# Fitting a minibinder to the helices of a heme oxygenase

The binder covers a largely helical surface of the biliverdin-producing heme oxygenase from Rhodospirillaceae. Histidines and positively charged side chains lie there among nonpolar groups and small glycines.

Target sequence: MATVPLSELHARLRLATKALHHLLDHHPVVAPLVRDDLTLEHYGDALAALHGIYAPLEAGIDDFLKTTPGLFDYHPRRKLPALQDDLARLGRRPGSRQLDYSAPTTIPELVSVLYTVEGTTLGGQHILRCLRQRAFDNLPMRFFNGYGEQTAARWSEFLAFADRVCPPADHRLAEEAAVALFQGVKTYLDG

The starting design is a 63-residue minibinder: MTVEEILKELSDELFNKFMRILRDADVGDDFEDIYEKFMEEIGDEFPGFTREDYRKLYDLFAI

In silico complex, binder last:
């Protein structure tokens, strides 16, 4: 499956979120996932935090798509069940705290939420391989396994969708929404 | 090579080096800065890996 060339929308979203993405990758909740000194306690804390992010994000996607049937098939992309399964296998519960964000009410806002949740699957492949190199016994990794070999295809399909529904006139709105969402995630992770 | 072929040929160790360098790049680094860092790190570990191959991975993963 071939990748979609970098579109103007993708380039704008990437540039607009670059600084915050760097801060999130190095955040104390996330950074240990790619390091040799990761503990099971920290792994579980990271999954619990991710559950608190993905639960409201996927609820917002679901609510938007109810009003626009046939727009985008998010069902095969759902990630919260994998987080729930991984936490249960660790003997952990999701925390009660959830990300506070403005759920999407327009197409550019939907594109921005999808950019966030789908973009993490690419970094998730790195985390997955780092986790595999660790000597944990039967570590639950369903969330980070993500789409496996379909990762590039799923990303390309999303980008093609985003280009179809988000014309240049809406690029600024998608950028602003993505930056606000990344900032919200950082604030949430800060505690 | 296609991105799929590159990903199949890339060892987990080399893939992790690629991703770590992207992840740790300074915000002001561009494609050339990051590409040079990667090639310096791997030296001769992947004969036949081209700049075009790197571009394909970069375009996919540099989000």
């Amino acid at each position: 499956m071939a990748t979609v060339p970098l579109s103007e929308l993708h380039a704008r979203l990437r540039l607009a979120t670059k600084a915050l993405h760097h801060l999130l990758d190095h955040h104390p909740v996330v950074a240990p996932l790619v390091r040799d000194d990761l503990t099971l306690e920290h792994y579980g804390d990271a999954l619990a935090a991710l559950h608190g992010i993905y639960a409201p994000l996927e609820a917002g996607i679901d609510d938007f798509l109810k009003t626009t049937p046939g727009l985008f098939d998010y069902h095969p992309r759902r990630k919260l069940p994998a987080l729930q399964d991984d936490l249960a296998r660790l003997g952990r519960r999701p925390g009660s705290r959830q990300l506070d964000y403005s759920a999407p009410t327009t197409i550019p806002e939907l594109v921005s939420v999808l950019y966030t949740v789908e973009g993490t699957t690419l970094g998730g492949q790195h985390i997955l391989r780092c986790l595999r190199q660790r000597a944990f016994d039967n570590l639950p990794m369903r969330f980070f396994n993500g789409y496996g070999e379909q990762t590039a295809a799923r990303w390309s399909e999303f980008l093609a969708f985003a280009d179809r529904v988000c014309p240049p006139a809406d690029h600024r709105l998608a950028e602003e929404a993505a930056v606000a969402l990344f900032q919200g995630v950082k604030t949430y992770l800060d505690g | 090579m296609t991105v799929e072929e590159i990903l199949k040929e890339l060892s987990d160790e080399l893939f992790n080096k690629f991703m770590r360098i992207l992840r740790d790049a300074d915000v002001g680094d561009d494609f050339e800065d990051i590409y040079e860092k990667f090639m310096e790190e791997i030296g001769d570990e992947f004969p036949g890996f081209t700049r075009e191959d790197y571009r394909k991975l970069y375009d996919l993963f540099a989000i």

All structures and changes in binding described here are computed, not measured. Every mutation is in the binder, and each candidate is built on the best design so far and compared with it.

## Asp12 to Glu, Val27 to Ala

This pair is classed as strongly affinity-reducing in prediction. Asp12 originally forms a salt bridge with target Arg129, while loop residue Val27 rests against target Lys18, Ala19 and His22. Glutamate lengthens the charged arm and alanine offers less packing surface, but the candidate has no reliable pose to show which matters.

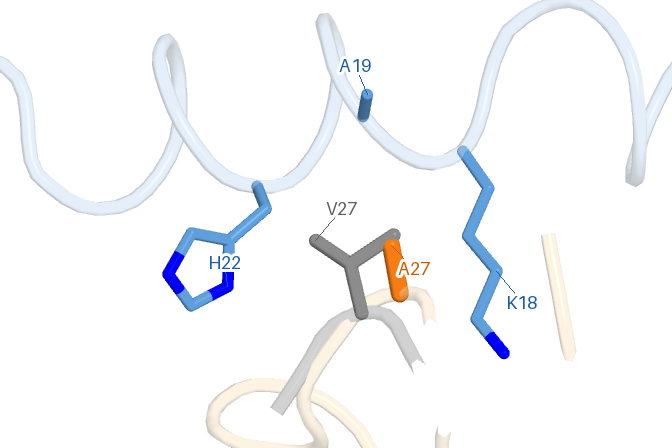
Val27 to Ala near target Lys18, Ala19 and His22, with the old side chain gray, the new one orange and target residues blue. These views use one predicted model apiece and draw its polar contacts as dashes; a bond that most other predictions lack is treated as absent in the text.

## Val3 to Ile, Phe15 to Glu, Phe61 to Leu

The variant shows greatly reduced predicted binding. Beforehand, Val3 touches target Thr3, Phe15 lies against target Gln125, His126 and Arg129, and Phe61 meets target Leu122. The model cannot place the mutant with confidence, possibly because two broad aromatic faces are gone.

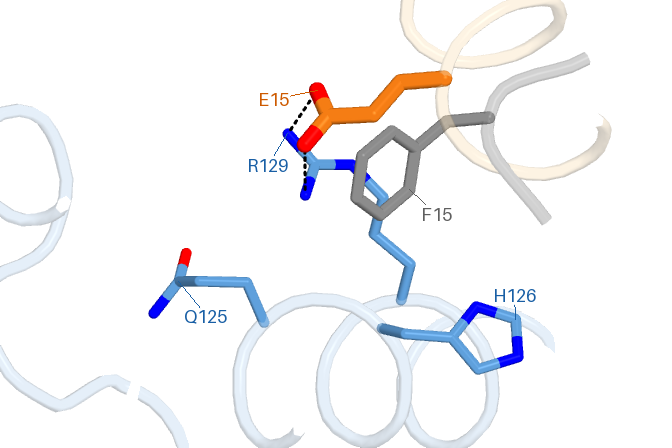
Phe15 to Glu beside target Gln125, His126 and Arg129.

## Phe15 to Trp, Asp24 to Leu, Val27 to Lys

In terms of modelled binding, this is a large step backward. No dependable complex emerges. Leucine cannot keep Asp24's side-chain hydrogen bond to target His26, lysine brings positive charge toward target Lys18, and tryptophan may crowd the Phe15 site.

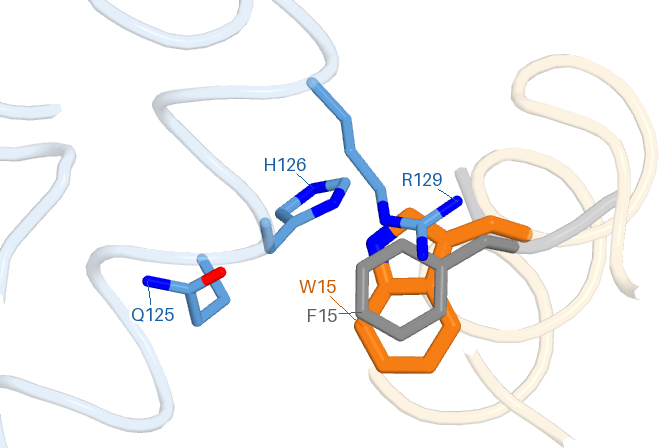
Phe15 to Trp beside target Gln125, His126 and Arg129.

## Arg20 to Met, Tyr58 to Gln, Phe61 to Leu

The prediction classes this candidate as sharply affinity-reducing, and its placement is uncertain. Arg20 and Tyr58 only graze target His126 and Arg14, respectively. Suspicion falls on Phe61, which has real contact with target Leu122 to lose, although its mutation is not isolated.

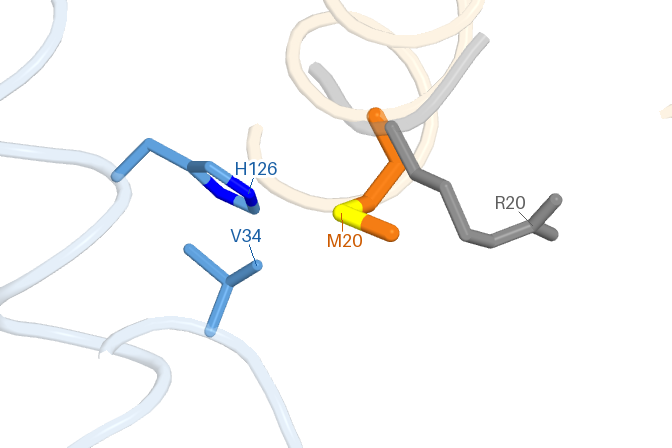
Arg20 to Met near target Val34 and His126.

## Leu10 to Ile, Arg20 to Ser

This variant shows greatly improved predicted binding and becomes the best design so far. Loop residue Leu10 has no lasting target contact, whereas the backbones of Ile10 and binder Leu7 both hydrogen-bond to target Arg129. Binder Asn16 gains a bond to that arginine's backbone, and Asp12 reaches target Gln133, while Phe15 leaves Gln125.

Ser20, like the arginine before it, only brushes target His126. Isoleucine branches close to the backbone and may reshape the loop, but either mutation could contribute.

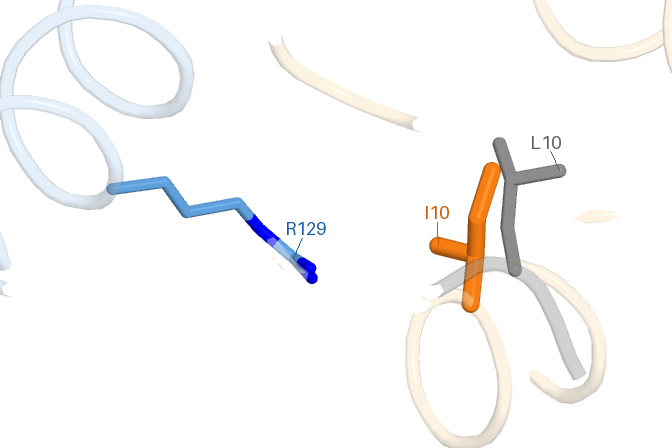
Leu10 to Ile near target Arg129.

## Leu60 to Phe, Ala62 to Asp

For computed binding, this pair is neither a clear gain nor a loss, and it is not kept. Phe60 covers the same target residues as leucine: Leu122, Ala152 and Trp155. Asp62 trades a backbone hydrogen bond to target Arg14 for salt bridges with Arg14 and Lys18. Losing the Ile10 bond to target Arg129 and Asn16's packing against target His126 may offset those bridges.

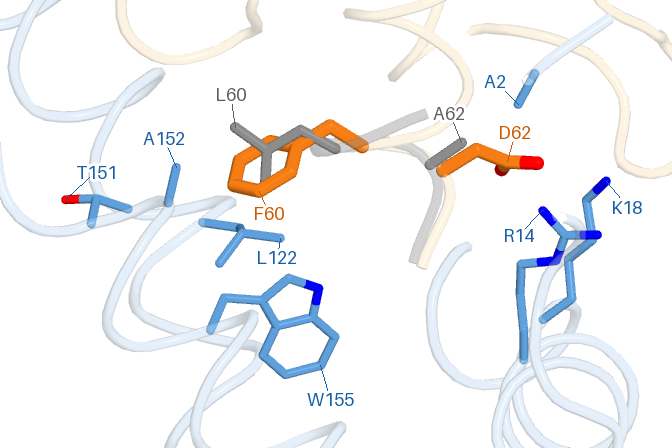
Leu60 to Phe and Ala62 to Asp near target Arg14, Lys18, Leu122, Ala152 and Trp155.

## Ile10 to Leu, Tyr54 to Phe

The computed classification is strongly affinity-reducing. Restoring leucine removes the hydrogen bonds from binder residues 7, 10 and 16 to target Arg129, even with Ser20 present. Position 54 has no steady target contact either way, so the result points toward Ile10 as the loop's organizer.

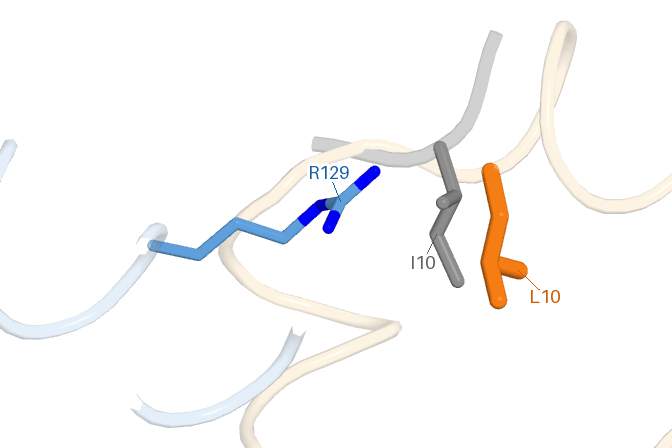
Ile10 to Leu near target Arg129.

## Arg23 to Lys, Ile42 to Tyr, Ile63 to Tyr

The variant shows essentially unchanged predicted binding and is set aside. Lys23 gives up arginine's contact with target Val34 and bond to the Asp25 backbone, bonding instead to His22 and His126. At the binder's tip, Tyr63 leaves target Gly119 and Leu122 for Lys18, His22 and Asp25, while retaining His21. Position 42 stays off the interface. These exchanges appear to balance.

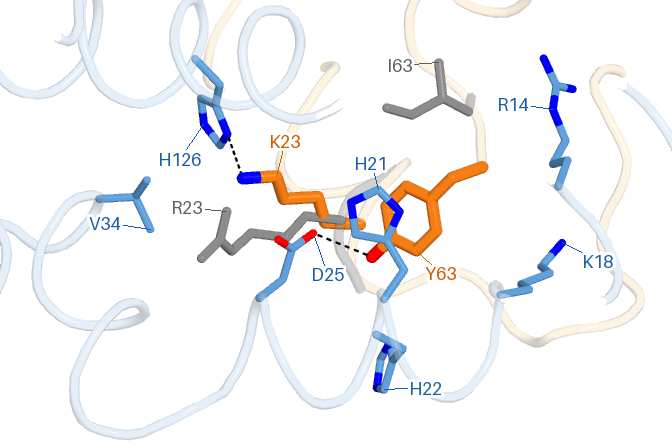
Arg23 to Lys and Ile63 to Tyr near target Lys18, His21, His22, Asp25 and His126.

## Ile10 to Val, Ser20 to Arg, Tyr58 to Leu

In modelled binding, this is a major retreat. The backbone bonds from positions 7 and 10 to target Arg129 disappear, as does Asp12's salt bridge with target Arg132. Arg20 and Leu58 barely reach the target. Valine branches as isoleucine does, so branching alone seems insufficient, though the accompanying mutations cloud that inference.

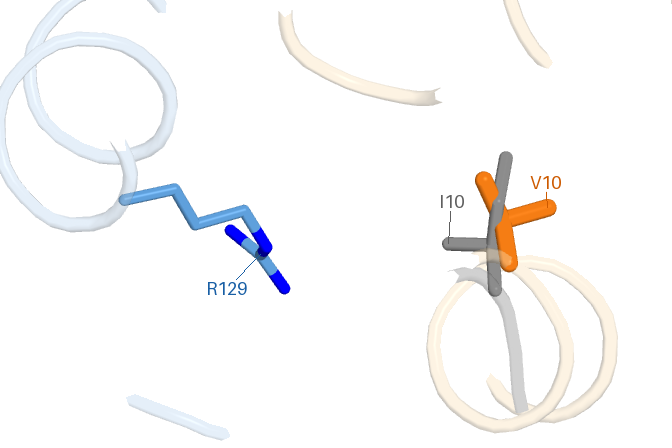
Ile10 to Val near target Arg129.

## Val3 to Arg, Met19 to Glu, Asp59 to Asn

This trio is predicted to be strongly affinity-reducing and yields no convincing pose. Val3 and Asp59 are marginal contacts, but Met19, in the second helix, leans on target His126. Replacing its nonpolar chain with a charge may be costly.

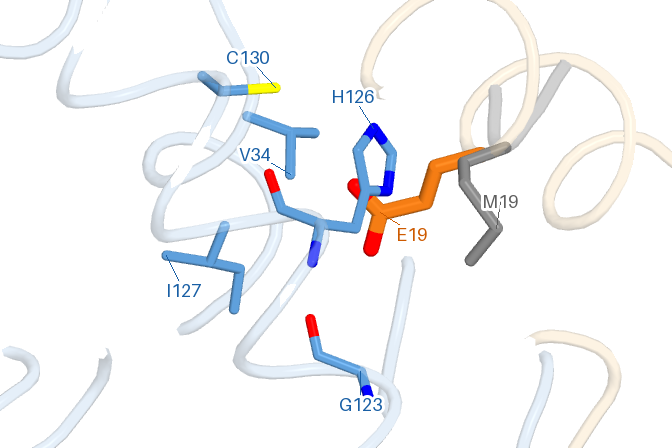
Met19 to Glu, overlaid on the earlier design's pose, near target Val34, His126 and Ile127.

## Asp59 to Ala, Leu60 to Lys, Ile63 to Met

The variant shows much weaker predicted binding, with no trustworthy placement. Asp59 scarcely meets the target, whereas Ile63 sits against target His21, Gly119 and Leu122. Leu60 occupies the nonpolar patch around target Trp155, where a charged lysine is plausibly a poor fit.

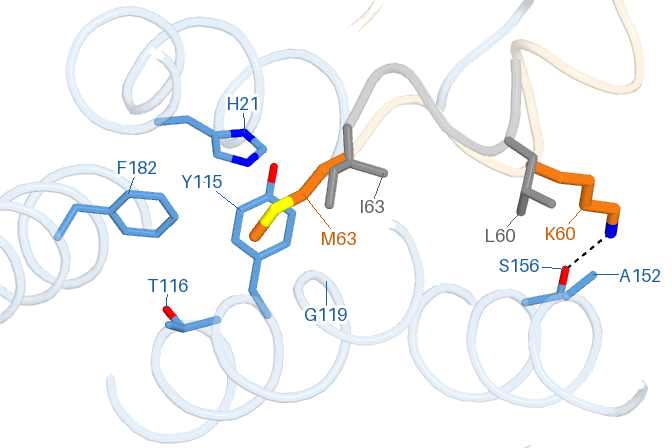
Ile63 to Met and Leu60 to Lys near target His21, Tyr115, Gly119 and Ala152.

## Met19 to Tyr, Lys56 to Ser

As computed, binding takes a step backward. Tyr19 still contacts target His126, but the shorter Ser56 nearly loses target Thr3. Binder Asn16 loses its hold on target Arg129's backbone and Cys130, and Arg23 leaves target Val34. The bulkier ring may nudge their shared helix aside.

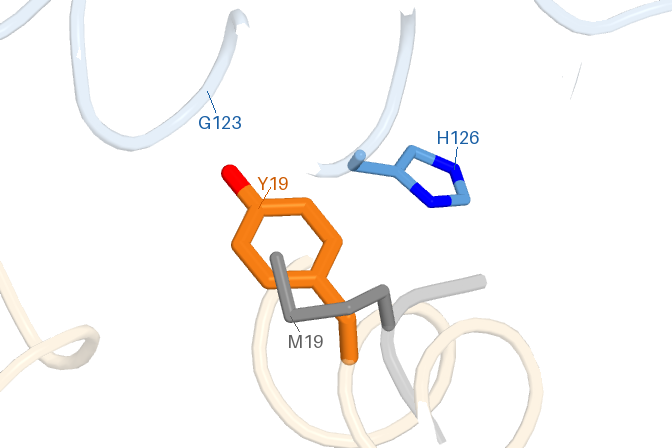
Met19 to Tyr near target Gly123 and His126.

## Glu4 to Pro, Phe15 to Ile, Phe61 to Met

The predicted class is markedly affinity-reducing. Ile15 keeps target Arg129 but loses His126, and Met61 keeps target Leu122 but loses Gln125, suggesting that neither spans what a ring does. Pro4 hardly touches the target and may disturb the first helix. Both backbone bonds from binder Leu7 and Ile10 to target Arg129 vanish.

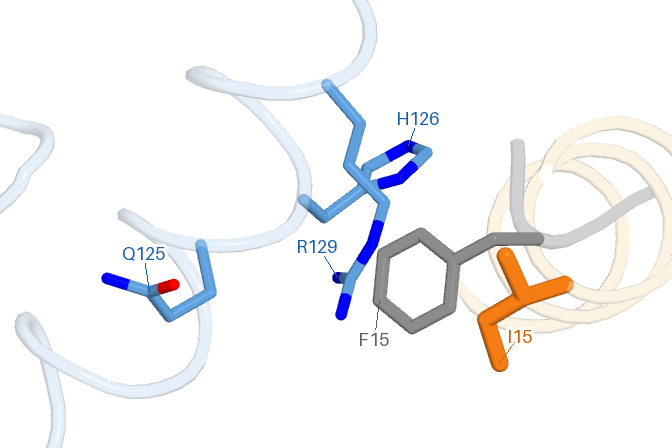
Phe15 to Ile beside target Gln125, His126 and Arg129.

## Phe15 to Met, Met19 to Leu, Asp24 to Glu

This variant shows greatly reduced modelled binding. Leu19 preserves contact with target His126, and Glu24 keeps the bond to target His26 while adding packing. Met15, however, loses target His126, and the Leu7 and Ile10 bonds to target Arg129 go again. The repetition suggests that Phe15 helps seat this region.

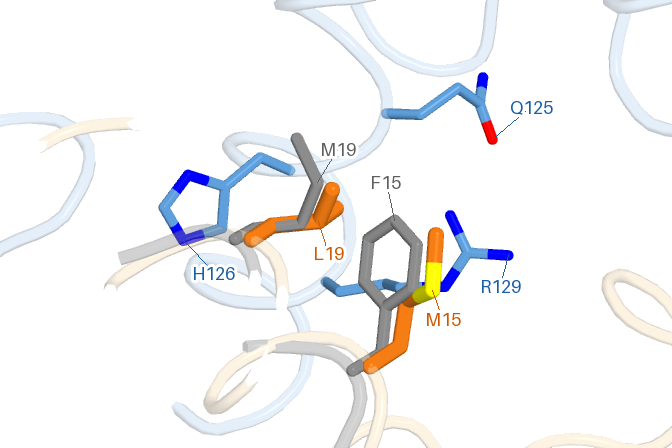
Phe15 to Met and Met19 to Leu beside target Gln125, His126 and Arg129.

## Glu13 to Lys, Ala62 to Asp, Ile63 to Tyr

In terms of predicted binding, this is an improvement, and all three mutations are carried forward. Asp62 forms salt bridges with target Arg14 and Lys18 while retaining the backbone bond to Arg14. Tyr63 keeps isoleucine's contacts and extends to target Gly123 and Trp155. It hydrogen-bonds to target His21 and the Gly119 and Gly123 backbones, and its own backbone bonds to target Tyr115.

Position 13 still only skims target Gln133. Asp62 and Tyr63 each appeared in a neutral candidate, so the gain may depend on their combination or on this different seating of the ring.

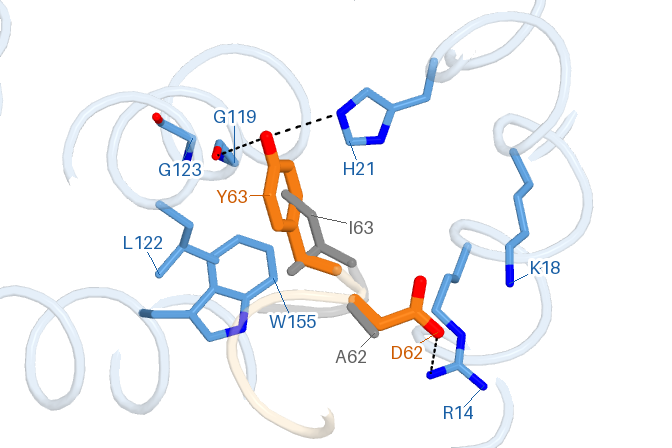
Ile63 to Tyr and Ala62 to Asp near target Arg14, Lys18, His21, Gly119, Gly123 and Trp155.

## Glu4 to Leu, Met19 to His, Val27 to Asp

The model classes this set as strongly affinity-reducing and finds no secure pose. Glu4, Met19 and Val27 previously rest on target Ala152, His126 and Lys18, respectively. The latter two become polar, which may spoil their packing even though aspartate could attract the lysine.

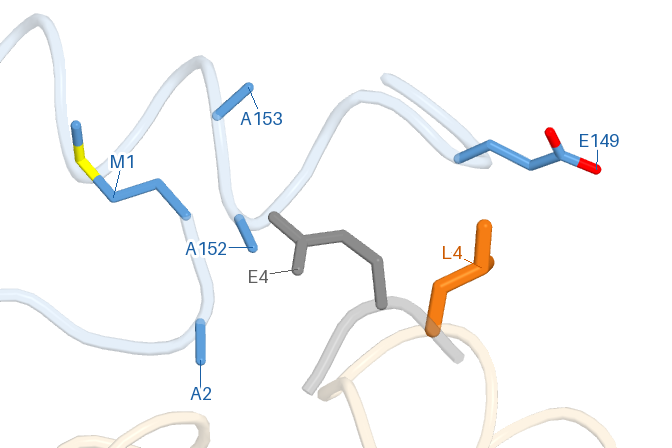
Glu4 to Leu, overlaid on the earlier design's pose, near target Met1, Glu149 and Ala152.

## Val3 to Glu, Lys8 to Met

The variant shows reduced predicted binding. In the first helix, position 3 remains marginal, Met8 settles against target Glu149, and Glu4 loses target Ala152. These small shifts explain little, though adding an acid and removing a base near target Glu149 may be unfavorable.

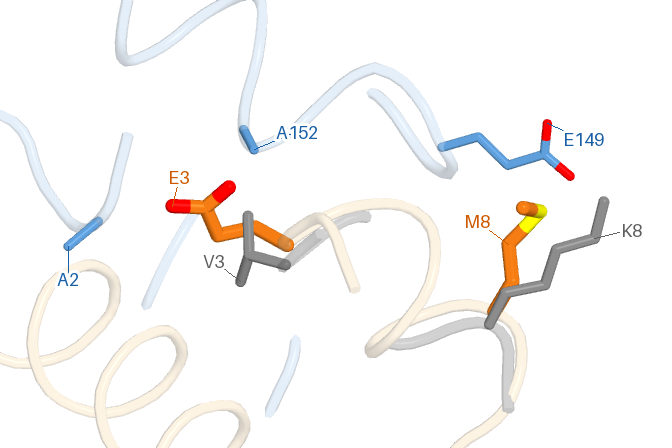
Val3 to Glu and Lys8 to Met near target Glu149 and Ala152.

## Asn16 to Glu, Tyr63 to Asn

For expected binding, this is a large setback. Glu16 loses asparagine's hydrogen bonds to target Arg129 and Gln133, perhaps because a carboxylate cannot donate them. Asn63 bonds to target His10 and His21 and still touches Trp155, but abandons Tyr115, Gly119, Leu122 and Gly123. Either loss could account for the decline.

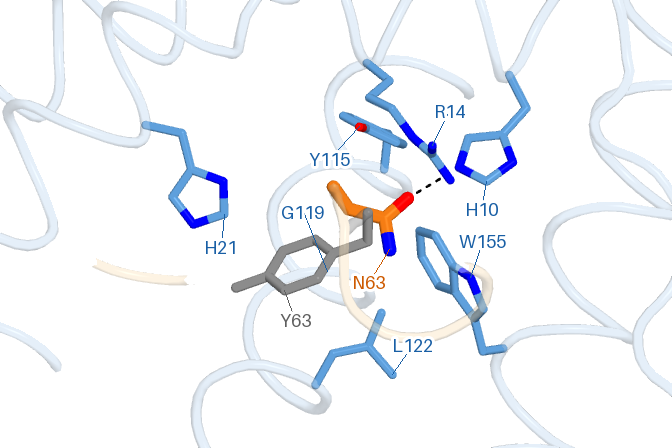
Tyr63 to Asn near target His10, His21, Tyr115, Gly119, Leu122 and Trp155.

## What the target favors

The best design overall carries Leu10 to Ile, Glu13 to Lys, Arg20 to Ser, Ala62 to Asp and Ile63 to Tyr. Its interface is confidently modelled, and its predicted binding is far better than the starting design's.

Final sequence: MTVEEILKEISDKLFNKFMSILRDADVGDDFEDIYEKFMEEIGDEFPGFTREDYRKLYDLFDY

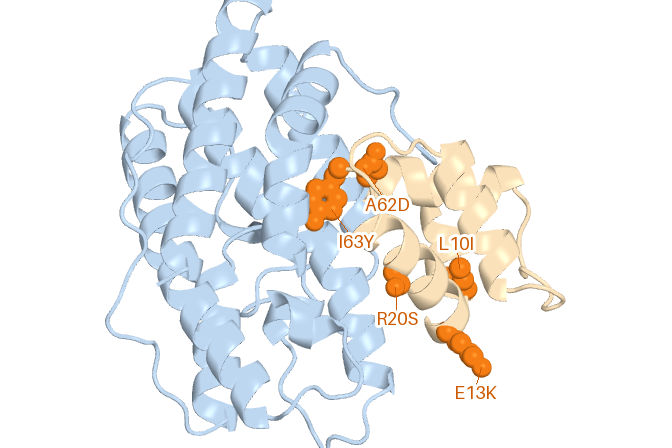
The final complex, with the target pale blue, the binder pale orange and side chains that differ from the start as orange spheres.

The predictions favor two main anchors. Around target Arg129, they prefer a binder with Ile10 in the loop, an acid at 12, an aromatic Phe15 and an amide at 16. At the binder's tip, they favor a large nonpolar residue at 60, Phe61 against target Leu122, an acid at 62 facing target Arg14 and Lys18, and Tyr63 combining packing with hydrogen bonds beside the target's glycines. Between these anchors, binder Met19 and Val27 supply packing, while Arg23 and Asp24 supply hydrogen bonds.

The modelled results argue against leucine or valine at binder position 10, replacing Phe15 or Phe61, shrinking Tyr63, and putting charges at 19, 27 or 60. Because the mutations come in groups, each of these preferences remains an inference.